Student: The target is an XRE family transcriptional regulator from Pseudomonadota: MAQSGLGLLLRKLREARDLSSRELGQLADIDHTYIYRLETGEKQSPSGDLLTRLLRVLKADQREIEMAQWLTANEANPDWVEYTLGTDMTAEMFEMGASMRHRGGARPDLETIETRVRKAFED

The starting antibody Fv is: VH: QVQLVQSGAEVKKPGASVKVSCKGSGYTFTDYSIHWVRQAPGQRLEWIGEITSDKGFTYYNQKFKGRVTLTVDISASTAYMELSSLRSEDTAVYYCARREEGGDSDLGMDVWGQGTLVTVSS VL: DVVMTQSPLSLPVTPGEPASISCRSSQSLVYDADDTGLNWYLQKPGQSPQLLIYGASNRASGVPDRFSGSGSGTDFTLKISRVEAEDVGVYYCMQSLRSRRTFGQGTKVEIK

The predicted pose of the binder on its target:
Amino acid sequence: MAQSGLGLLLRKLREARDLSSRELGQLADIDHTYIYRLETGEKQSPSGDLLTRLLRVLKADQREIEMAQWLTANEANPDWVEYTLGTDMTAEMFEMGASMRHRGGARPDLETIETRVRKAFED
Amino acid sequence: QVQLVQSGAEVKKPGASVKVSCKGSGYTFTDYSIHWVRQAPGQRLEWIGEITSDKGFTYYNQKFKGRVTLTVDISASTAYMELSSLRSEDTAVYYCARREEGGDSDLGMDVWGQGTLVTVSS
Amino acid sequence: DVVMTQSPLSLPVTPGEPASISCRSSQSLVYDADDTGLNWYLQKPGQSPQLLIYGASNRASGVPDRFSGSGSGTDFTLKISRVEAEDVGVYYCMQSLRSRRTFGQGTKVEIK
């Protein structure tokens, strides 16, 4: 199943609150088929108002809100999104790591990306 | 060939219930939700609720919450709307309509049943 | 509730002439850049409603190209480039952005 970075973020937030996508749709007053499309990655750039309604019901914290807003306009590997949620990295650190490109033959692992990002913010 | 055929007109007394059926044919029933819309004489269309045909997920207009029940019988390709505690203002034509579940929520209700007149009178 | 307001409510037309119907919502109906939760229906005399336009501007299957929809945000227009006798009836806009769908009052189009 293909997912977008935003789709994974929304699914993780929804599951953390023990909500089905149908229940989220009812609470946010948004047609549940659109929520399915966001989570599967078939839709990736909801309007700001629609995103705000979803995040309010999901009780997203400030980092999660900033990540979601950035993800409406920028692609990120869903694995990096999930990794970030398990750390104390800021949304700004997340955004930097999401923009890092593969170099050489091997894909850098997520811990390597985190190390590079944290060094960049230490100065 | 795609059609929705509804049950016939009903005359009811206040306080009774009515159950209207909506049978789909010519399409894969579980690919669509069934929406229910009514129209009182001289009034605009009013959305009642929806039910998904695969798992029976429902969403109701709050105005009707507690009085309306939507169900499906997949093997019969038939949706049902039951409205209880009927009042004279429930007199209306009741329509079923399908909407594709696989599309965006901006998709319209593309096929409508012929309508069922429900008259509530003492 | 999202309030849908149509104008005019009555529209007498001469066959062959253009017609234009306005629909305004109390809230933005935009899902994203590609999707807007606004549909148009025609209810001909004695008939069930039939879908004309979905997503503000997409003609439903079998709808003649003389019908077109436009608009975004809160202001929408249905145009009939050349009205035919079979186009008489009541036209409704409906929003589908919110799960609780709401319709406009209807615009009755009739031959003058």
């Amino acid at each position: 199943m293909a997912q977008s970075g935003l789709g994974l973020l929304l699914r993780k937030l929804r599951e953390a609150r023990d909500l089905s996508s149908r229940e989220l749709g009812q609470l946010a007053d948004i047609d549940h088929t659109y929520i399915y499309r966001l989570e599967t990655g078939e839709k990736q750039s909801p309007s700001g108002d629609l995103l705000t309604r979803l995040l309010r019901v999901l009780k997203a914290d400030q980092r999660e809100i900033e990540m979601a807003q950035w993800l409406t306009a920028n692609e990120a590997n869903p694995d990096w999104v999930e990794y970030t949620l398990g750390t104390d990295m800021t949304a700004e650190m997340f955004e930097m790591g999401a923009s890092m490109r593969h170099r050489g033959g091997a894909r850098p692992d997520l811990e390597t990306i985190e190390t590079r990002v944290r060094k960049a913010f230490e100065d | 060939q795609v059609q929705l055929v509804q049950s016939g007109a009903e005359v009811k007394k206040p306080g009774a219930s009515v159950k209207v059926s909506c049978k789909g044919s010519g399409y894969t029933f579980t690919d669509y939700s069934i929406h229910w819309v009514r129209q009182a004489p001289g009034q605009r269309l009013e959305w009642i609720g929806e039910i998904t045909s695969d798992k029976g997920f429902t969403y109701y207009n709050q105005k009707f919450k507690g009085r309306v029940t939507l169900t499906v019988d997949i093997s019969a390709s038939t949706a049902y709307m039951e409205l209880s505690s009927l009042r004279s203002e429930d007199t209306a034509v009741y329509y079923c309509a399908r909407r594709e579940e696989g599309g965006d929520s901006d998709l319209g209700m593309d096929v409508w049943g012929q309508g069922t007149l429900v008259t509530v009178s003492s | 509730d999202v309030v849908m307001t149509q104008s005019p409510l009555s529209l007498p037309v001469t066959p062959g002439e253009p017609a234009s119907i306005s629909c305004r919502s109390s809230q933005s109906l935009v899902y994203d850049a590609d999707d807007t939760g606004l549909n148009w229906y025609l209810q001909k005399p004695g008939q069930s409603p039939q879908l004309l336009i979905y997503g503000a501007s997409n003609r439903a299957s079998g709808v003649p190209d003389r019908f077109s929809g436009s608009g975004s945000g809160t202001d929408f227009t249905l145009k009939i480039s050349r009205v035919e006798a079979e186009d008489v009836g009541v036209y409704y806009c409906m929003q589908s952005l919110r799960s609780r769908r709401t319709f406009g009052q209807g615009t009755k189009v009739e031959i003058k």

Every structure and binding outcome here is predicted rather than measured.

What does H:Gly103Tyr do, numbering sequentially along each chain, with H: for heavy, L: for light and no prefix for the target?

Tutor: It underperforms the starting design in silico. The glycine, in CDR-H3, only grazes Arg37, and with tyrosine the antibody cannot be placed reliably. A large ring may not fit here. The starting design remains the current lead.

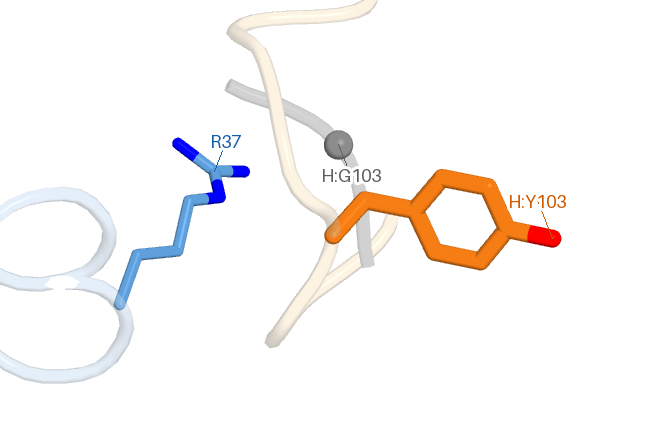
H:Gly103Tyr beside Arg37, with the old side chain in gray, the new one in orange and target residues in blue. Throughout, dashed lines are the polar contacts of just the one model drawn; the text goes by what most predictions agree on, which may be fewer bonds.

Student: What about H:Arg99Thr with H:Gly102Ala?

Tutor: This mutant also underperforms and is set aside. In CDR-H3, H:Arg99 forms a salt bridge with Asp31, and the H:Gly102 backbone hydrogen-bonds to Arg37. The mutant has no dependable binding mode. Losing the charge pair is a plausible cause, but the mutations cannot be judged separately.

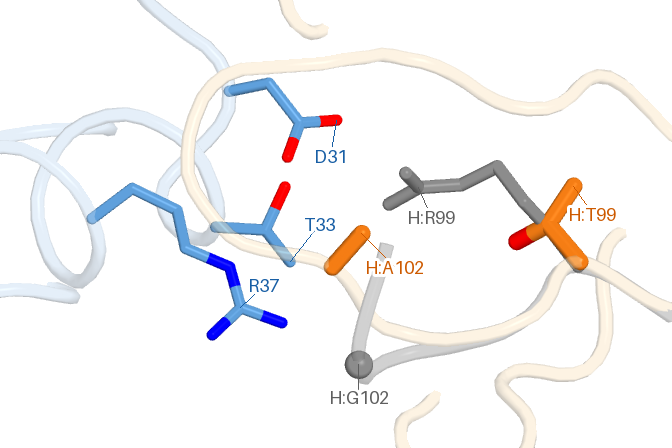
H:Arg99Thr and H:Gly102Ala, laid onto the earlier design's pose, with Asp31, Thr33 and Arg37.

Student: And L:Val30His with L:Tyr31Ser?

Tutor: It roughly matches the current lead, so neither mutation is kept. Both CDR-L1 positions retain their backbone hydrogen bonds to Ser47. Serine gives up the ring's packing against Tyr34 and Leu50 but adds a backbone hydrogen bond to Tyr34, while histidine rests against Ser47. Gains and losses may cancel.

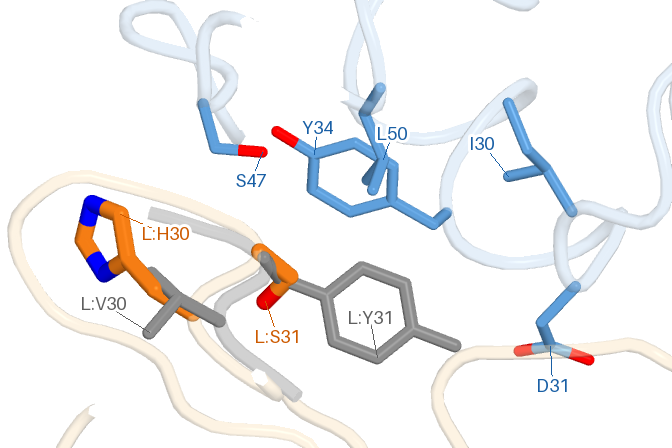
L:Val30His and L:Tyr31Ser near Tyr34, Ser47 and Leu50.

Student: How does L:Tyr31Phe fare?

Tutor: It outperforms in silico and becomes the current lead. Phenylalanine keeps the Tyr34 and Leu50 packing and the backbone bond to Ser47, and now also lies against Asp31. Only the hydroxyl is removed, which suggests that this partly hydrophobic patch has little use for it.

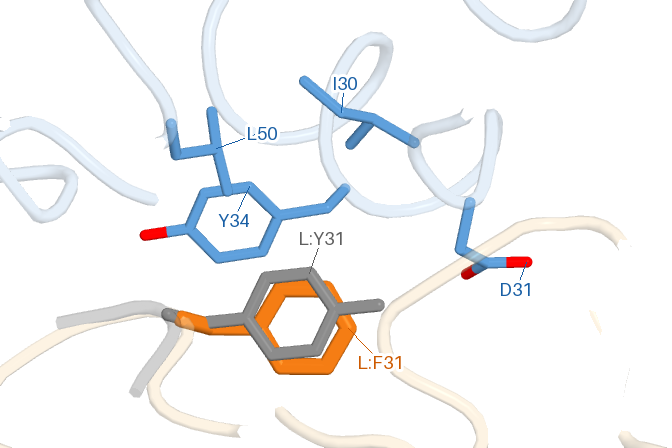
L:Tyr31Phe among Ile30, Asp31, Tyr34 and Leu50.

Student: What happens with H:Gly102Tyr?

Tutor: The mutant outperforms the current lead and is carried forward. Glycine's backbone hydrogen bond to Arg37 gives way to tyrosine packing against Tyr36. Contact between the aromatic side chains probably buries enough surface to repay the lost bond.

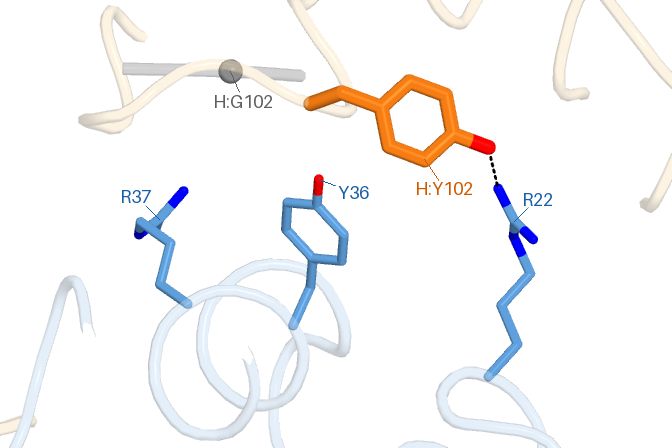
H:Gly102Tyr with Arg22, Tyr36 and Arg37.

Student: And H:Arg99Met?

Tutor: It underperforms by a wide margin, so arginine stays. In the current lead, H:Arg99 pairs with Asp31 and hydrogen-bonds to Thr33; with methionine, no convincing complex emerges. Methionine is long too, but uncharged and unable to donate a side-chain hydrogen bond, so arginine's charged tip appears to be what matters.

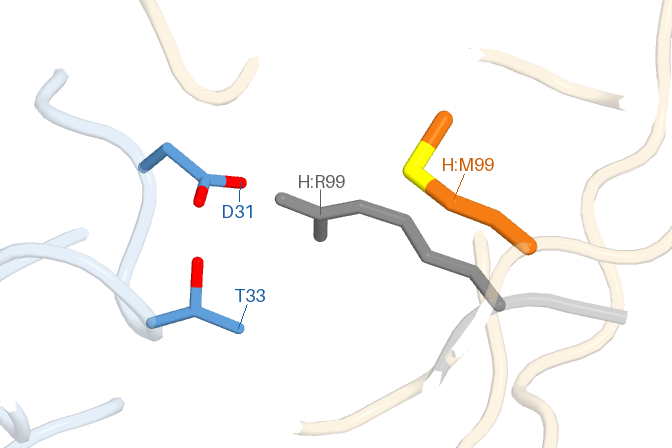
H:Arg99Met facing Asp31 and Thr33.

Student: What comes of H:Thr52Ser with H:Gly103Pro?

Tutor: Together they outperform, and both join the current lead. Serine in CDR-H2 settles against Arg22, which threonine only skimmed, and proline trades glycine's faint Arg37 contact for packing against Thr33. L:Asp35 also gains a salt bridge to Arg37. A compact proline may steady CDR-H3 where tyrosine seems too bulky, though either mutation could supply the gain.

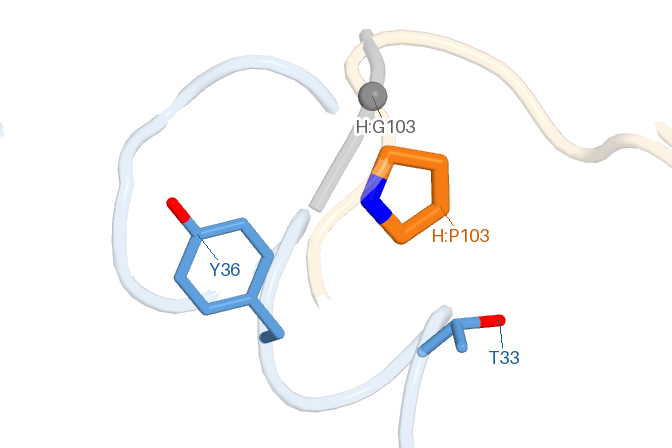
H:Gly103Pro beside Thr33 and Tyr36.

Student: How about H:Tyr59Val with L:Ser99Ile?

Tutor: This pair outperforms in silico and is kept. Valine in CDR-H2 surrenders most of tyrosine's contact with Gln26. In CDR-L3, isoleucine cannot make serine's hydrogen bonds to the Gly25 and Ile30 backbones, but it nestles against both residues, plus Gln26 and Asp29, and keeps the backbone bond to Asp29. That broader packing may help, although neither mutation is tested alone.

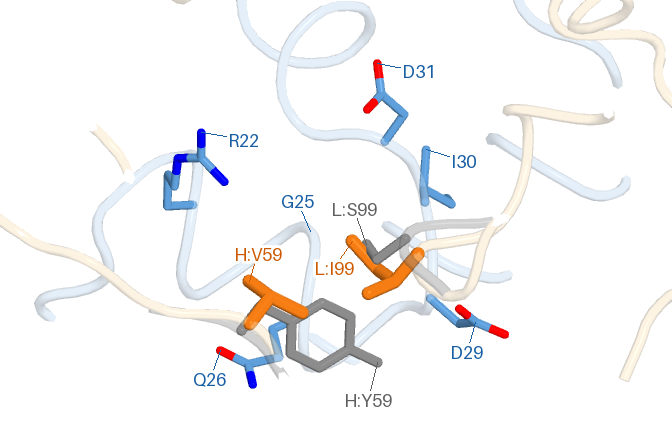
H:Tyr59Val and L:Ser99Ile with Arg22, Gly25, Gln26, Asp29 and Ile30.

Student: What of H:Tyr102Met with L:Val30His?

Tutor: That mutant underperforms heavily and is dropped. Methionine still lies against Tyr36, and histidine, like valine in the current lead, hardly reaches Ser47. The contacts do not explain so large a fall. A preference for a ring at H:102 is one possibility.

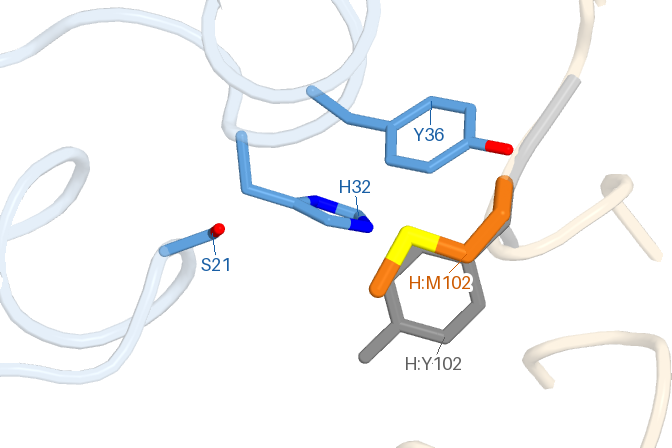
H:Tyr102Met near Ser21, His32 and Tyr36.

Student: And H:Phe57Asn with L:Ile99Thr?

Tutor: It outperforms the current lead and replaces it. Phenylalanine in CDR-H2 covered Arg22, Glu23 and Gln26, whereas asparagine merely brushes Arg22. Threonine loses isoleucine's packing but keeps the backbone bond to Asp29. Those losses do not account for an improvement, though a new salt bridge from L:Asp32 to Lys43 may contribute.

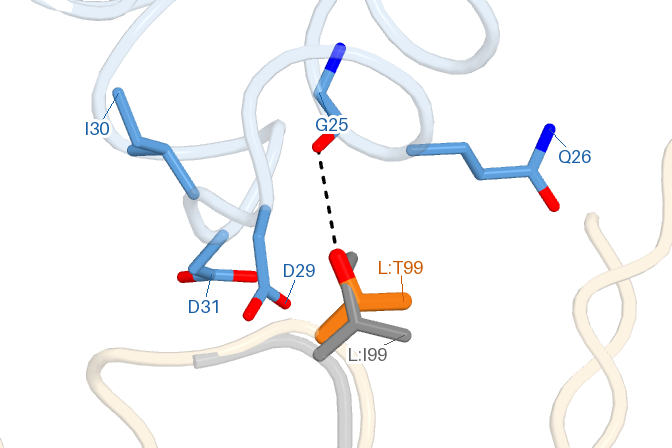
L:Ile99Thr alongside Gly25, Gln26, Asp29 and Ile30.

Student: What do L:Leu97Asp and L:Arg98Lys do together?

Tutor: They underperform, leaving the current lead unchanged. In CDR-L3, aspartate keeps leucine's backbone bond with Asp31 but loses its hydrophobic contact with Leu50. Lysine still touches Asp29, yet lacks arginine's hydrogen bond to that backbone, its salt bridge with Asp49 and its packing against Arg53. Its positive charge remains near Arg53, perhaps with less to offset the repulsion.

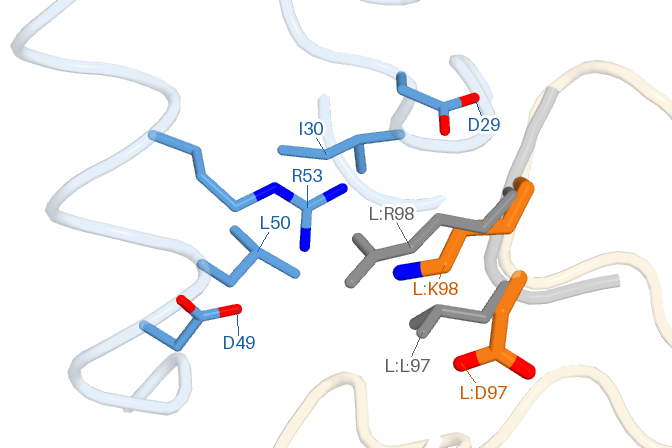
L:Leu97Asp and L:Arg98Lys with Asp29, Asp49, Leu50 and Arg53.

Student: How does L:Asp32Asn with L:Arg98Gly turn out?

Tutor: It underperforms in silico and is not kept. Asparagine in CDR-L1 preserves the hydrogen bond to Tyr34, but loses the Lys43 salt bridge and the packing against Tyr34 and Pro46. Glycine exchanges arginine's contacts with Asp29, Asp49 and Arg53 for a backbone bond to Asp31. Each mutation removes a charge pair, so either could be responsible.

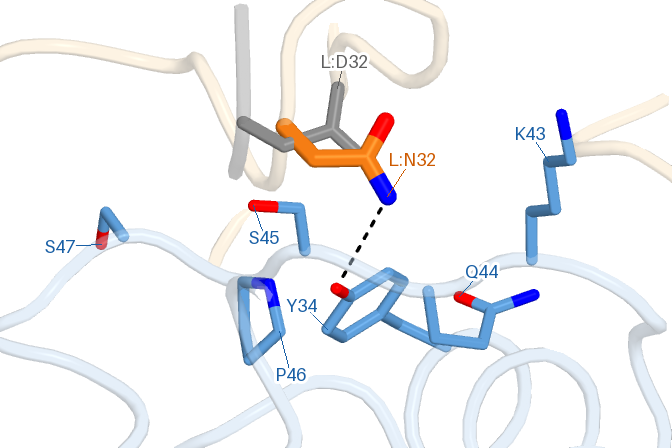
L:Asp32Asn near Tyr34, Lys43 and Pro46.

Student: What about H:Arg99Asn with L:Arg98Lys?

Tutor: This combination underperforms, so both arginines stay. The short, neutral asparagine makes no lasting target contact where arginine held Asp31 and Thr33. Lysine finds a salt bridge with Asp29 but again misses Asp49. The result fits the other replacements at these positions without showing which loss costs more.

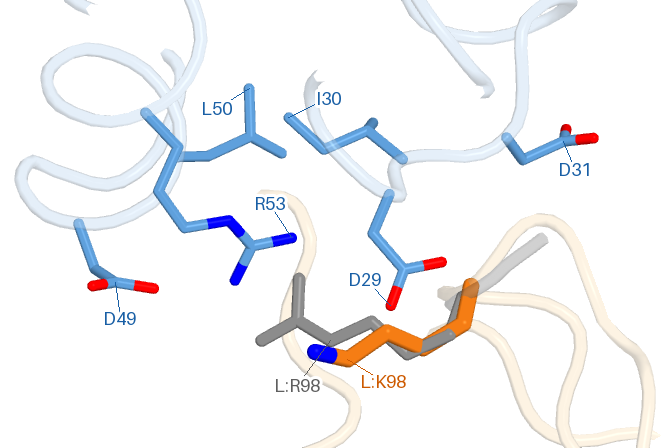
L:Arg98Lys among Asp29, Asp31, Asp49 and Arg53.

Student: And L:Thr99Arg?

Tutor: It underperforms sharply, and threonine is retained. Arginine keeps the backbone bond to Asp29 and adds packing against Gln26 and Asp29, while H:Val59 loses the Gln26 contact it has in the current lead. Serine, isoleucine and threonine are all accommodated here, so a long, charged side chain may crowd the site, though the contacts alone do not establish that.

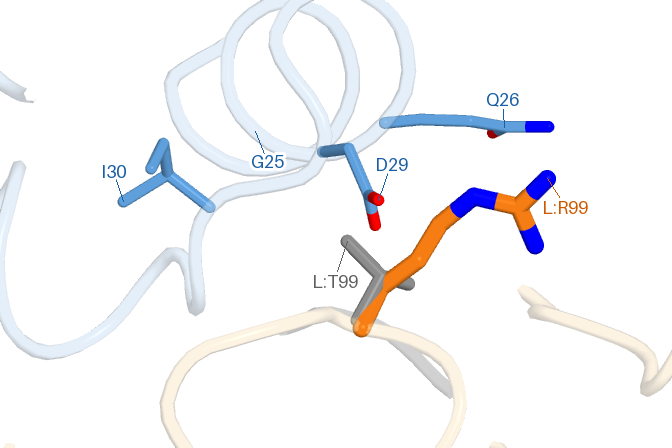
L:Thr99Arg beside Gly25, Gln26, Asp29 and Ile30.

Student: What follows from H:Val59Pro with H:Tyr102Leu?

Tutor: The pair underperforms and is discarded. Proline retains only a trace of valine's Gln26 contact, while leucine still meets Tyr36. Elsewhere, L:Arg98 loses its hydrogen bond to the Asp29 backbone. Proline may distort CDR-H2, or leucine may be a poor substitute for a flat ring.

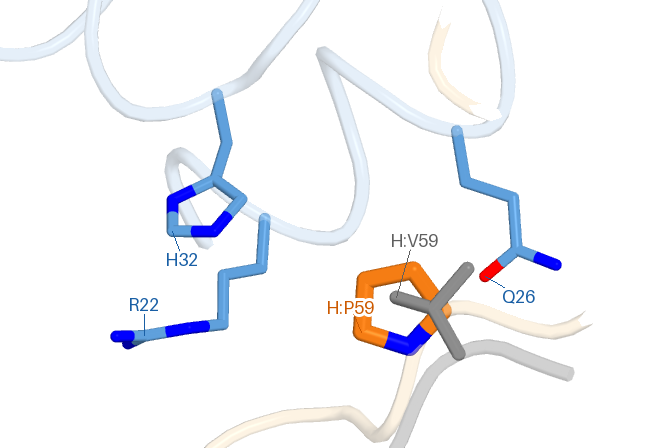
H:Val59Pro with Arg22, Gln26 and His32.

Student: How about L:Phe31Val with L:Arg100Asn?

Tutor: This mutant greatly underperforms the current lead in silico. Valine keeps the Tyr34 contact and the Ser47 backbone bond but no longer reaches Asp31 or Leu50, and neighbouring L:Asp32 loses its Lys43 salt bridge. In CDR-L3, L:Arg100 only grazed Asp29, and asparagine has no consistent partner. Losing the ring may hurt, but serine at L:31 is tolerated alongside L:His30 in the starting design, so valine cannot simply take the blame.

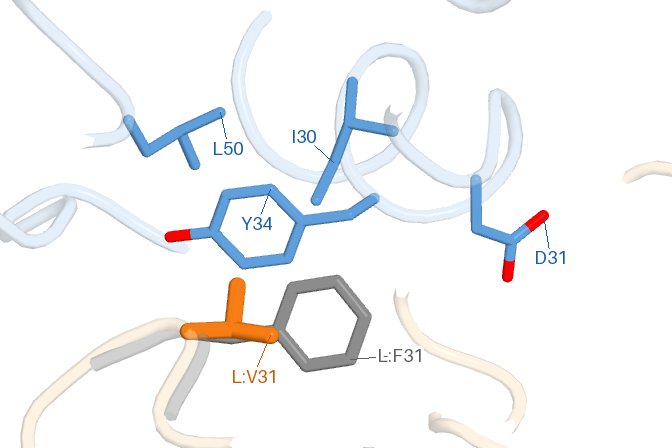
L:Phe31Val near Ile30, Asp31, Tyr34 and Leu50.

Student: Which design is best overall?

Tutor: The one carrying H:Thr52Ser, H:Phe57Asn, H:Tyr59Val, H:Gly102Tyr, H:Gly103Pro, L:Tyr31Phe and L:Ser99Thr. It far outperforms the starting design in silico, and its interface is predicted with confidence.

Its sequence is: VH: QVQLVQSGAEVKKPGASVKVSCKGSGYTFTDYSIHWVRQAPGQRLEWIGEISSDKGNTVYNQKFKGRVTLTVDISASTAYMELSSLRSEDTAVYYCARREEYPDSDLGMDVWGQGTLVTVSS VL: DVVMTQSPLSLPVTPGEPASISCRSSQSLVFDADDTGLNWYLQKPGQSPQLLIYGASNRASGVPDRFSGSGSGTDFTLKISRVEAEDVGVYYCMQSLRTRRTFGQGTKVEIK

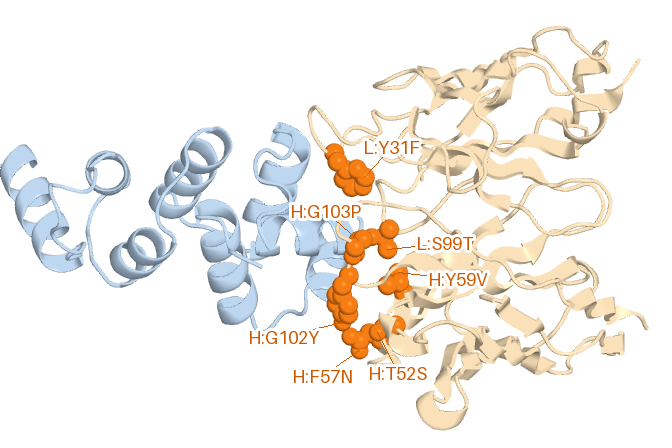
The whole final complex, with the target pale blue, the binder pale orange and side chains that differ from the start as orange spheres.

Student: So what does this target want from a binder?

Tutor: The predictions favor matching its charges. H:Arg99 and L:Arg101 pair with Asp31, and L:Arg98 with Asp49. Acidic side chains answer its basic ones: L:Asp32 and L:Asp35 meet Lys43, L:Asp35 also meets Arg37, and H:Glu50 and H:Glu101 meet Arg22. Of these, H:Arg99 has the clearest support.

They also favor aromatic packing, with L:Phe31 against Tyr34 and Leu50 and H:Tyr102 against Tyr36, each backed by a single mutation. Compact residues suit H:103, where proline meets Thr33, H:59, where valine meets Gln26, and L:99, where threonine's backbone bonds to Asp29, although those choices come from paired mutations.

For predicted binding, avoid a neutral residue at H:99, tyrosine at H:103 and arginine at L:99. On the less direct evidence of paired mutations, be wary of replacing the H:102 ring with an aliphatic chain, or of assuming that lysine can stand in for L:Arg98.